Residue swaps in a helical minibinder against a fish bulb-type lectin domain

The surface covered by the binder is one face of a bulb-type lectin domain from a goby (family Gobiidae), built mostly from neighbouring strands and edged by loops. It offers a mixed landscape: exposed aromatic and aliphatic side chains, open backbone along a strand, and a few charged residues towards the rim. The binder is a minibinder of 83 residues folded into helices, and the first two helices make most of the contact. All structures and outcomes below are computed, resting on a model's own judgement of the interface, and none has been measured.

Target sequence: MRALQSHSRPTLTLTCALCRTMSRTSISTNQELRCGEFIESLNGEYYAIMQHDSNMVVYKRDHGPVWATGTNQCSGTRLVVQSDGDLVLFDSEKSVVWHSCSHVEPLSSTMRLTMCNNGELCLDNDGDTIWSSRANVEEKKK

Starting binder sequence: QFSEEDKYFLEVVKEYLDEGDEQQAFNIVNAYLNSYFSYEQLQSIENKLKAMGLSQEEFKDKLMAIAKILIEIKNEIDELLSQ

In silico complex, binder last:
């Protein structure tokens, strides 16, 4: 299955070995997830993966998807944590396929996207949450 | 009989529907379908949709209707089991 193959722990290659063997719970300002790359919660129960089908999906390990961008019929190739606080899925032509709509001012070098133990994908600006994958309904109060 | 993965899938969809987030509910249905079927199966489904004259929007609507029905059935089963 395409998505199940994307769920597999990546096989190490020399060209990507350092990035993948240093798997992280987060990425920071101006870093990105490219197709096949993921961040994993510290407790190992959740991972957020940029899939080859252009969908960005949070999975609960051994269970299934818990959140997605829904972009699997698009041409997205990388998910970028921007210094303006927006989380953006770009295609190869630098067109926006999806974004979190979480712009903040001023620009920040301390943005962090974390795969949290509770299954939320969270974007923080200097430790303050500015967007969450579950924020569409509940996070208005933060 | 529902697999553990199927039960979890329906629970997640129900949670989003209860919160009024129909777009995320569909995103879960969509991700689950794409994880469940092989490339050849997805092509066969696409060909059958074209033969039936269904648009992508009509297919999306039918999938969400089916998911809502399955959620209601699961809820009734869970309620009976908790008695």
């Amino acid at each position: 299955m395409r998505a199940l193959q994307s769920h597999s722990r990546p096989t190490l290659t020399l060209t990507c070995a350092l990035c993948r063997t240093m798997s992280r719970t987060s990425i920071s300002t101006n870093q990105e997830l490219r197709c096949g790359e993921f961040i994993e919660s510290l407790n190992g129960e959740y991972y957020a993966i940029m899939q080859h089908d252009s969908n960005m999906v949070v999975y609960k390990r051994d269970h299934g998807p818990v959140w997605a961008t829904g972009t699997n019929q698009c041409s997205g190739t990388r998910l970028v944590v921007q210094s303006d606080g927006d989380l953006v899925l770009f295609d190869s032509e630098k067109s926006v396929v999806w974004h979190s709509c979480s712009h903040v001012e001023p620009l920040s070098s301390t943005m962090r996207l974390t795969m949290c133990n509770n299954g939320e994908l969270c974007l923080d600006n200097d430790g303050d949450t500015i967007w969450s994958s579950r924020a569409n309904v509940e996070e208005k109060k933060k | 009989q529902f697999s553990e993965e199927d039960k979890y899938f329906l629970e997640v969809v129900k949670e989003y529907l209860d919160e009024g987030d129909e777009q995320q509910a569909f995103n879960i249905v969509n991700a689950y379908l794409n994880s469940y079927f092989s490339y050849e199966q997805l092509q066969s489904i696409e060909n059958k949709l074209k033969a039936m004259g269904l648009s992508q929007e009509e297919f999306k609507d039918k999938l969400m209707a089916i998911a809502k029905i399955l959620i209601e059935i699961k809820n009734e089963i869970d309620e009976l089991l908790s008695q």

On the target, the strand residues in play are N55, V57, Y59, K60 and H63 to A68, while D62, T69, G70, N72, Q73, R134 and V137 lie in loops. Binder helix 1 lays Y8 over K60, H63, G64 and V66, with E5 against H63 and V12 against V66. Further along, Y16 hydrogen-bonds to the backbone of V66, and E19 forms a salt bridge with R134. From helix 2, I28 covers P65, V66 and W67, A31 sits on P65, and Q24 and N27 both hydrogen-bond to the backbone of A68. N30 hydrogen-bonds to N72.

The first variant carries N34→P. Binder N34 lies in the loop after helix 2, only loosely near target R2 and N72. The swap is predicted to be advantageous, and the variant becomes the parent sequence. P34 itself has no steady contact with the target, but binder Y16 gains a hydrogen bond to R134. Proline is the most rigid residue, so a stiffer loop may be the source of the gain.

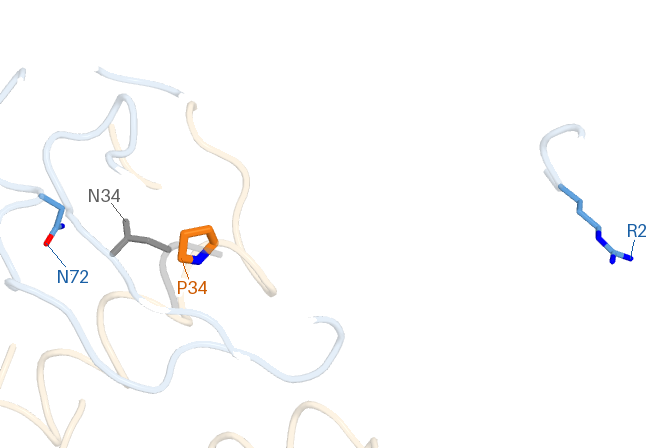
N34→P in close-up, with the old side chain in gray, the new one in orange and target residues R2 and N72 in blue. The close-ups each come from a single predicted structure, whose polar contacts are dashed; only those that persist from model to model count as bonds in the text.

The next variant tests Y8→F in the middle of helix 1, where Y8 lies across target K60, H63, G64 and V66. The swap is predicted to be tolerated, with no real change in expected affinity, and the parent sequence stays as it was. F8 covers the same four residues. The two side chains differ only by a hydroxyl, which forms no listed bond to the target, so the ring probably does the work here.

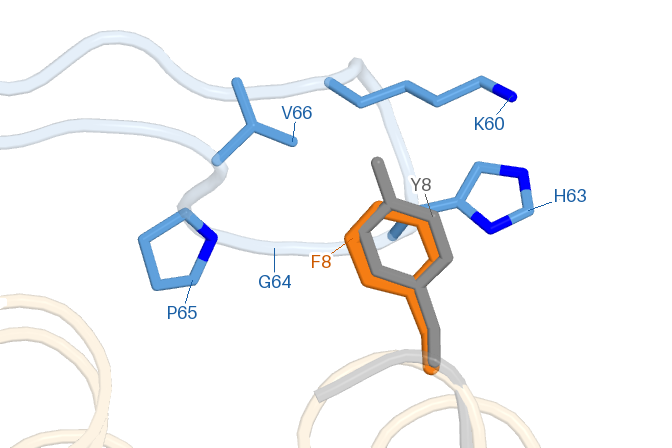
Y8→F in close-up, with target residues K60, H63, G64, P65 and V66.

E19→N addresses the far end of helix 1, where E19 forms its salt bridge with target R134. This swap, too, is predicted to be tolerated, and it is not carried forward. N19 makes no steady contact, and Y16 no longer rests against R134, though its hydrogen bonds are not listed as lost. Asparagine has no charge to pair with arginine, yet the prediction hardly moves, which suggests that the salt bridge contributes little.

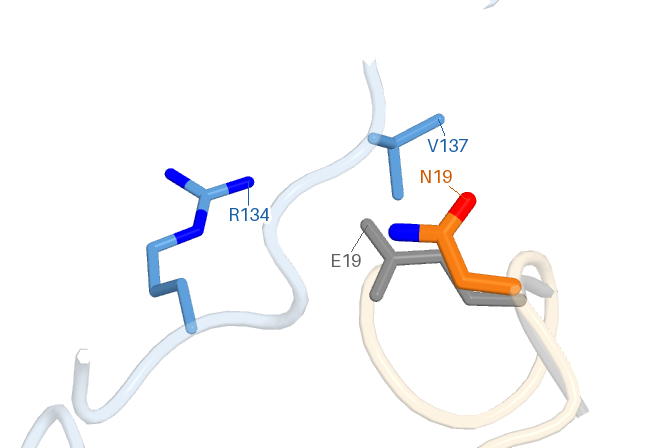
E19→N in close-up, with target residues R134 and V137.

Y16→G + A31→E changes both main helices at once. In the parent sequence, Y16 hydrogen-bonds to the backbone of V66 and to R134, and A31 sits against V57 and P65. The pair is predicted to be severely damaging, and the parent sequence stands. The model no longer settles on a reliable placement, so new contacts cannot be read. Glycine removes the whole tyrosine side chain, and glutamate brings a charge to a largely nonpolar patch; either could be to blame, and the variant cannot separate them.

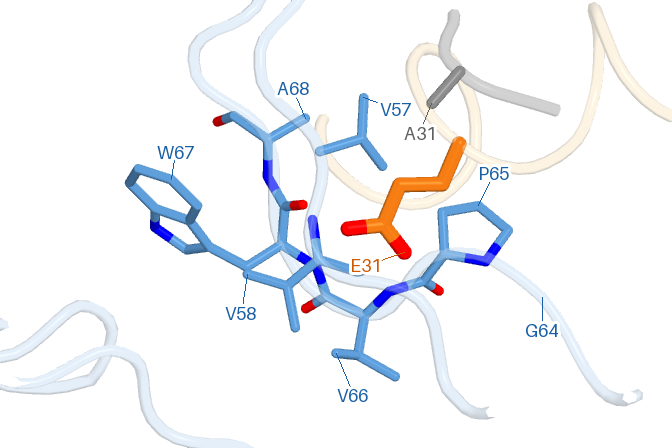
A31→E in close-up, with the variant laid onto the earlier design's pose and target residues V57, V58, G64, P65, V66, W67 and A68.

Y8→G + D21→E + A31→V combines the loss of the helix 1 ring with two milder changes. Y8 covers K60, H63, G64 and V66, D21 has no steady contact, and A31 touches V57 and P65. The variant is predicted to be damaging and is set aside. G8 is left with only a faint contact to H63, while V31 reaches Y59 as well as V57 and P65. The binder also shifts, bringing E5 against D62 and V12 against V66. Losing the ring at position 8 is the likeliest cause, although the three swaps are not tested apart.

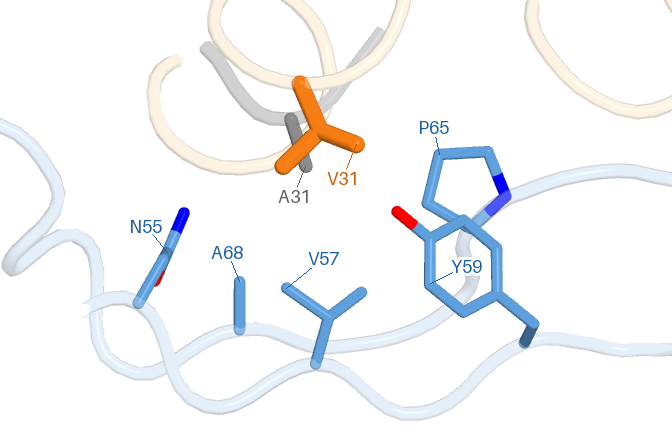
A31→V in close-up, with target residues N55, V57, Y59, P65 and A68.

Y8→H returns to the same position with a smaller, more polar ring, in place of a tyrosine that contacts K60, H63, G64 and V66. It is predicted to be tolerated, and the parent sequence is unchanged. H8 still lies over K60, H63 and G64 but gives up V66, which V12 now covers. Histidine keeps an aromatic ring, which may be why the exchange costs so little.

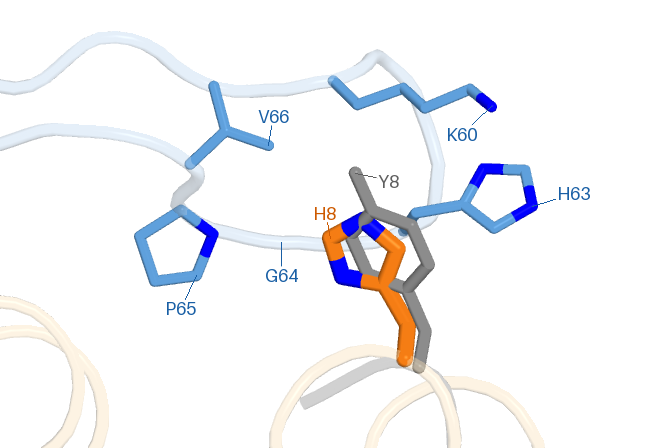
Y8→H in close-up, with target residues K60, H63, G64, P65 and V66.

E5→K + Y8→F + K14→E makes three changes along helix 1. E5 sits at the edge of the interface, lightly touching D62 and H63; Y8 has its usual four partners; K14 has no steady contact. Together the swaps are predicted to be advantageous, and all three enter the parent sequence. K5 stays in loose contact with D62 and H63, F8 keeps every contact of Y8, and E14 remains clear of the target. The pose shifts, and Y16 loses its hydrogen bond to R134. Since Y8→F alone is neutral, the gain probably needs one of the others; lysine near the acidic D62 is a more favourable charge match than glutamate, but no variant isolates it.

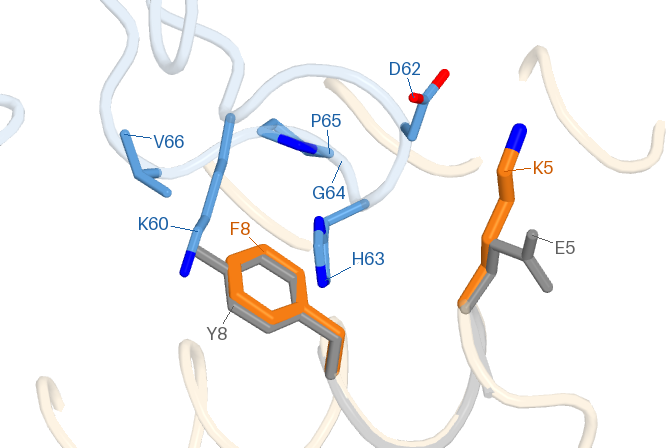
Y8→F and E5→K in close-up, with target residues K60, D62, H63, G64, P65 and V66.

S35→E + L81→Q lies away from the interface, in the loop after helix 2 and in helix 4. Neither S35 nor L81 has a steady contact with the target. The pair is nonetheless expected to enhance affinity, and both swaps are carried forward. E35 and Q81 do not touch the target either. The pose shifts, however: Y16 regains its hydrogen bond to R134 and Y39 comes to rest on Q73, while N30 loses its side-chain hydrogen bond to N72. Any benefit must therefore be indirect, and its division between the two swaps is unknown.

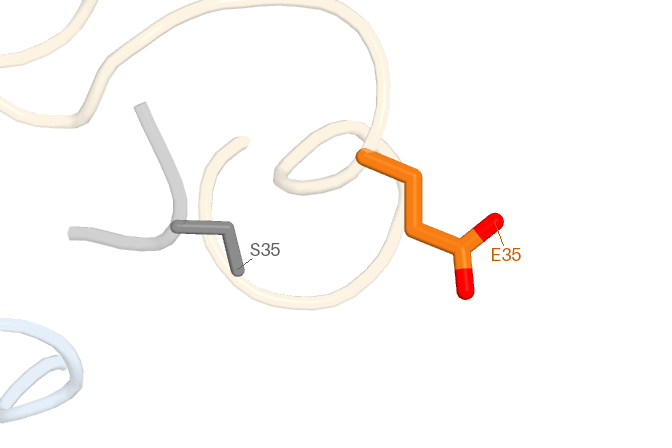
S35→E in close-up, with the old binder laid onto the new pose and no target residue close enough to be drawn.

Y16→F + Q24→N + I28→K alters three contact residues. Y16 hydrogen-bonds to the backbone of V66 and to R134, Q24 lies on W67 and hydrogen-bonds to the backbone of A68, and I28 covers P65, V66 and W67. The combination is predicted to be severely damaging, and the parent sequence is kept. No dependable placement emerges, so the new side chains have no readable contacts. Phenylalanine lacks the hydroxyl needed for tyrosine's hydrogen bonds, and lysine puts a charge where a greasy side chain had been; the share owed to each swap remains open.

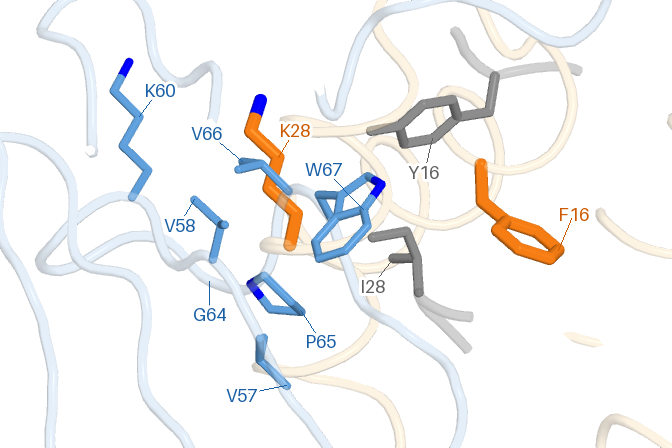
Y16→F and I28→K in close-up, with the variant laid onto the earlier design's pose and target residues V57, V58, K60, G64, P65, V66 and W67.

K7→E + K62→A swaps two lysines, one in helix 1 and one in helix 4, neither of which has steady contact with the target. The variant is predicted to be tolerated, and the parent sequence does not change. E7 and A62 are equally free of target contact, which fits the small effect.

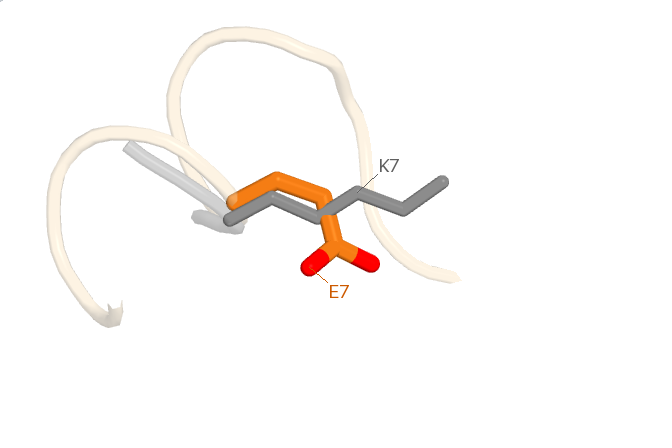
K7→E in close-up, with no target residue close enough to be drawn.

F8→Y + N27→Q restores the original tyrosine and lengthens a helix 2 side chain. F8 covers K60, H63, G64 and V66; N27 hydrogen-bonds to the backbone of A68 and lies against A68 and G70. The pair is predicted to be tolerated and is not adopted. Y8 makes the same contacts as F8, and Q27 stays against A68 and G70 but loses the hydrogen bond. Glutamine is similar in polarity to asparagine but longer, and the remaining contact may be enough to offset the lost bond.

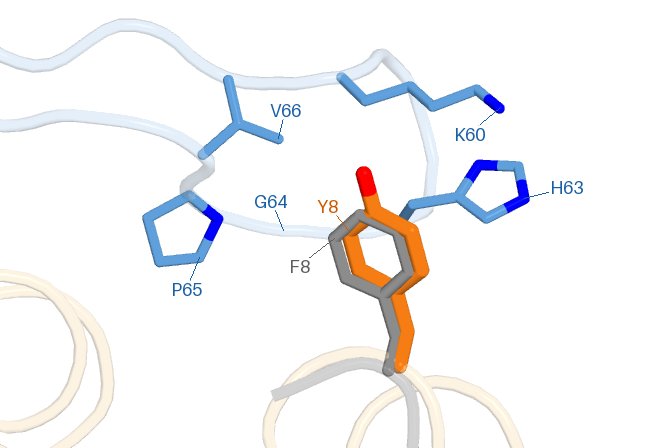
F8→Y in close-up, with target residues K60, H63, G64, P65 and V66.

K5→I + F8→H + A31→Y changes three positions facing the target. K5 is loosely near D62 and H63, F8 covers its four residues, and A31 sits on V57 and P65. This variant is expected to reduce affinity sharply, and the parent sequence holds. I5 is left with a weak contact to H63, and H8 loses V66. Y31, by contrast, reaches Q51, V57, Y59 and P65 and hydrogen-bonds to Y59. More contact at position 31 thus does not rescue the variant. Tyrosine's bulk in place of a small alanine may strain the fit, but the loss of lysine's charge at position 5 is also a candidate.

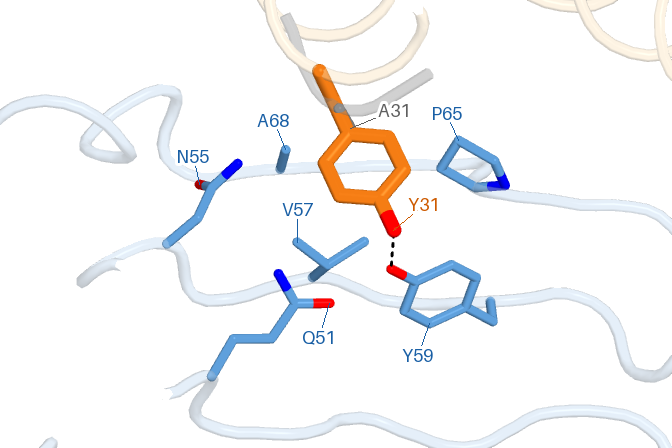
A31→Y in close-up, with target residues Q51, N55, V57, Y59, P65 and A68.

K62→A is now taken alone, in helix 4, where K62 does not steadily touch the target. It is predicted to be tolerated, and the parent sequence remains in place. A62 has no steady contact either, so a neutral result is unsurprising.

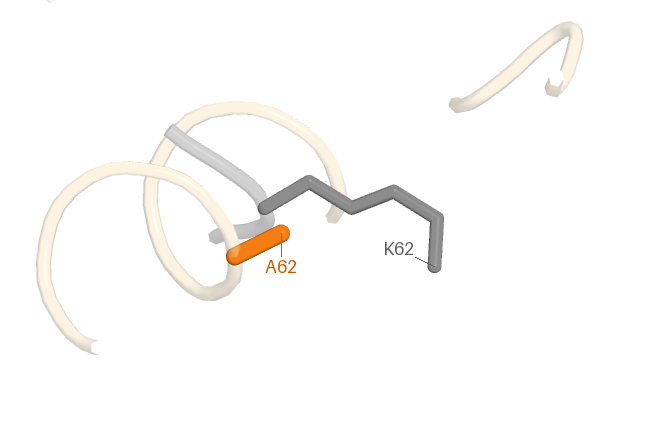
K62→A in close-up, with no target residue close enough to be drawn.

K7→E on its own replaces a helix 1 lysine that has no steady target contact. This time the swap is predicted to be damaging, and it is dropped. E7 does not touch the target; elsewhere, N30 gains a hydrogen bond to N72 while Y39 leaves Q73. These contacts do not clearly explain the loss, nor why the same swap is tolerated alongside K62→A.

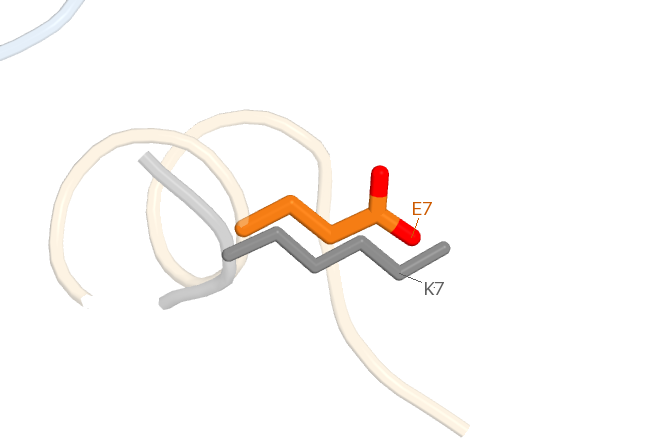
K7→E, tested alone, in close-up, with no target residue close enough to be drawn.

L10→M exchanges one nonpolar helix 1 side chain for another at a position without steady target contact. It is predicted to be tolerated, and the parent sequence is retained. M10 also stays off the target, though Y16 loses its hydrogen bond to R134. The similar size and polarity of the two residues probably keep the change mild.

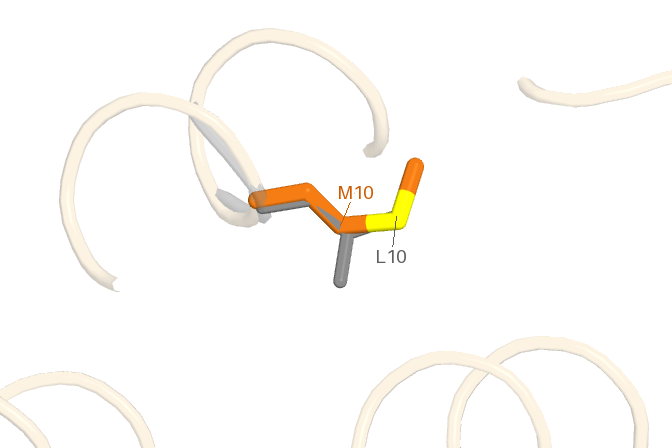
L10→M in close-up, with no target residue close enough to be drawn.

K7→E + I71→L + E76→I joins the helix 1 charge reversal to two swaps in helix 4. None of K7, I71 and E76 has steady contact with the target. The variant is predicted to be damaging, and the parent sequence is left as it was. The new residues make no steady contact; the pose shifts, N30 again gains its bond to N72, and Y39 again leaves Q73. K7→E alone gives a similar result, so it may account for much of this one, but the helix 4 swaps are not isolated.

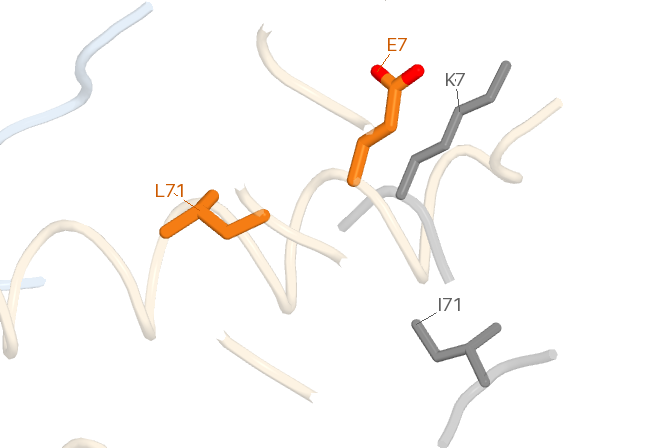
K7→E and I71→L in close-up, with no target residue close enough to be drawn.

The best design overall is therefore the parent sequence carrying E5→K, Y8→F, K14→E, N34→P, S35→E and L81→Q. It is predicted to bind far better than the starting design, with a confidently modelled interface.

Final binder sequence: QFSEKDKFFLEVVEEYLDEGDEQQAFNIVNAYLPEYFSYEQLQSIENKLKAMGLSQEEFKDKLMAIAKILIEIKNEIDELQSQ

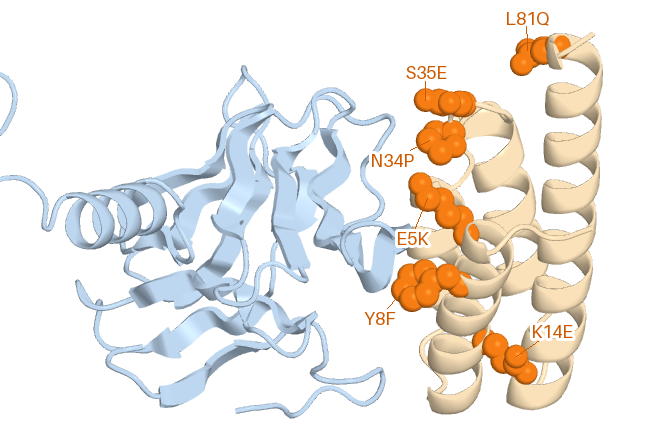
The whole final complex, with the target in pale blue, the binder in pale orange and the side chains that differ from the start as orange spheres.

What this target wants, as far as the predictions favor anything, is a helix pair that combines nonpolar cover with hydrogen bonds to exposed backbone. Binder position 8 needs an aromatic ring over K60, H63 and G64: phenylalanine and tyrosine are interchangeable, histidine is acceptable by itself, and glycine appears in a damaging combination. At position 16, tyrosine bonds to the backbone of V66 and can also reach R134; both variants that replace it fail badly, though always with other swaps present. Position 28 favors a nonpolar side chain against P65, V66 and W67, and position 24 a glutamine that reaches W67 and the backbone of A68, but these two are tested only together. Position 31 is best left as a small alanine beside V57 and P65, since every variant that changes it does worse, again never alone. Position 27 tolerates asparagine or glutamine, and the salt bridge from position 19 to R134 looks dispensable. Near D62, lysine at position 5 is a reasonable choice, if unproven on its own. The predictions advise against putting charge into the nonpolar patch, stripping away the helix 1 rings, or judging a swap by its contact count alone. They also favor caution away from the interface, where a proline in the loop appears helpful and a charge reversal at position 7 can be harmful.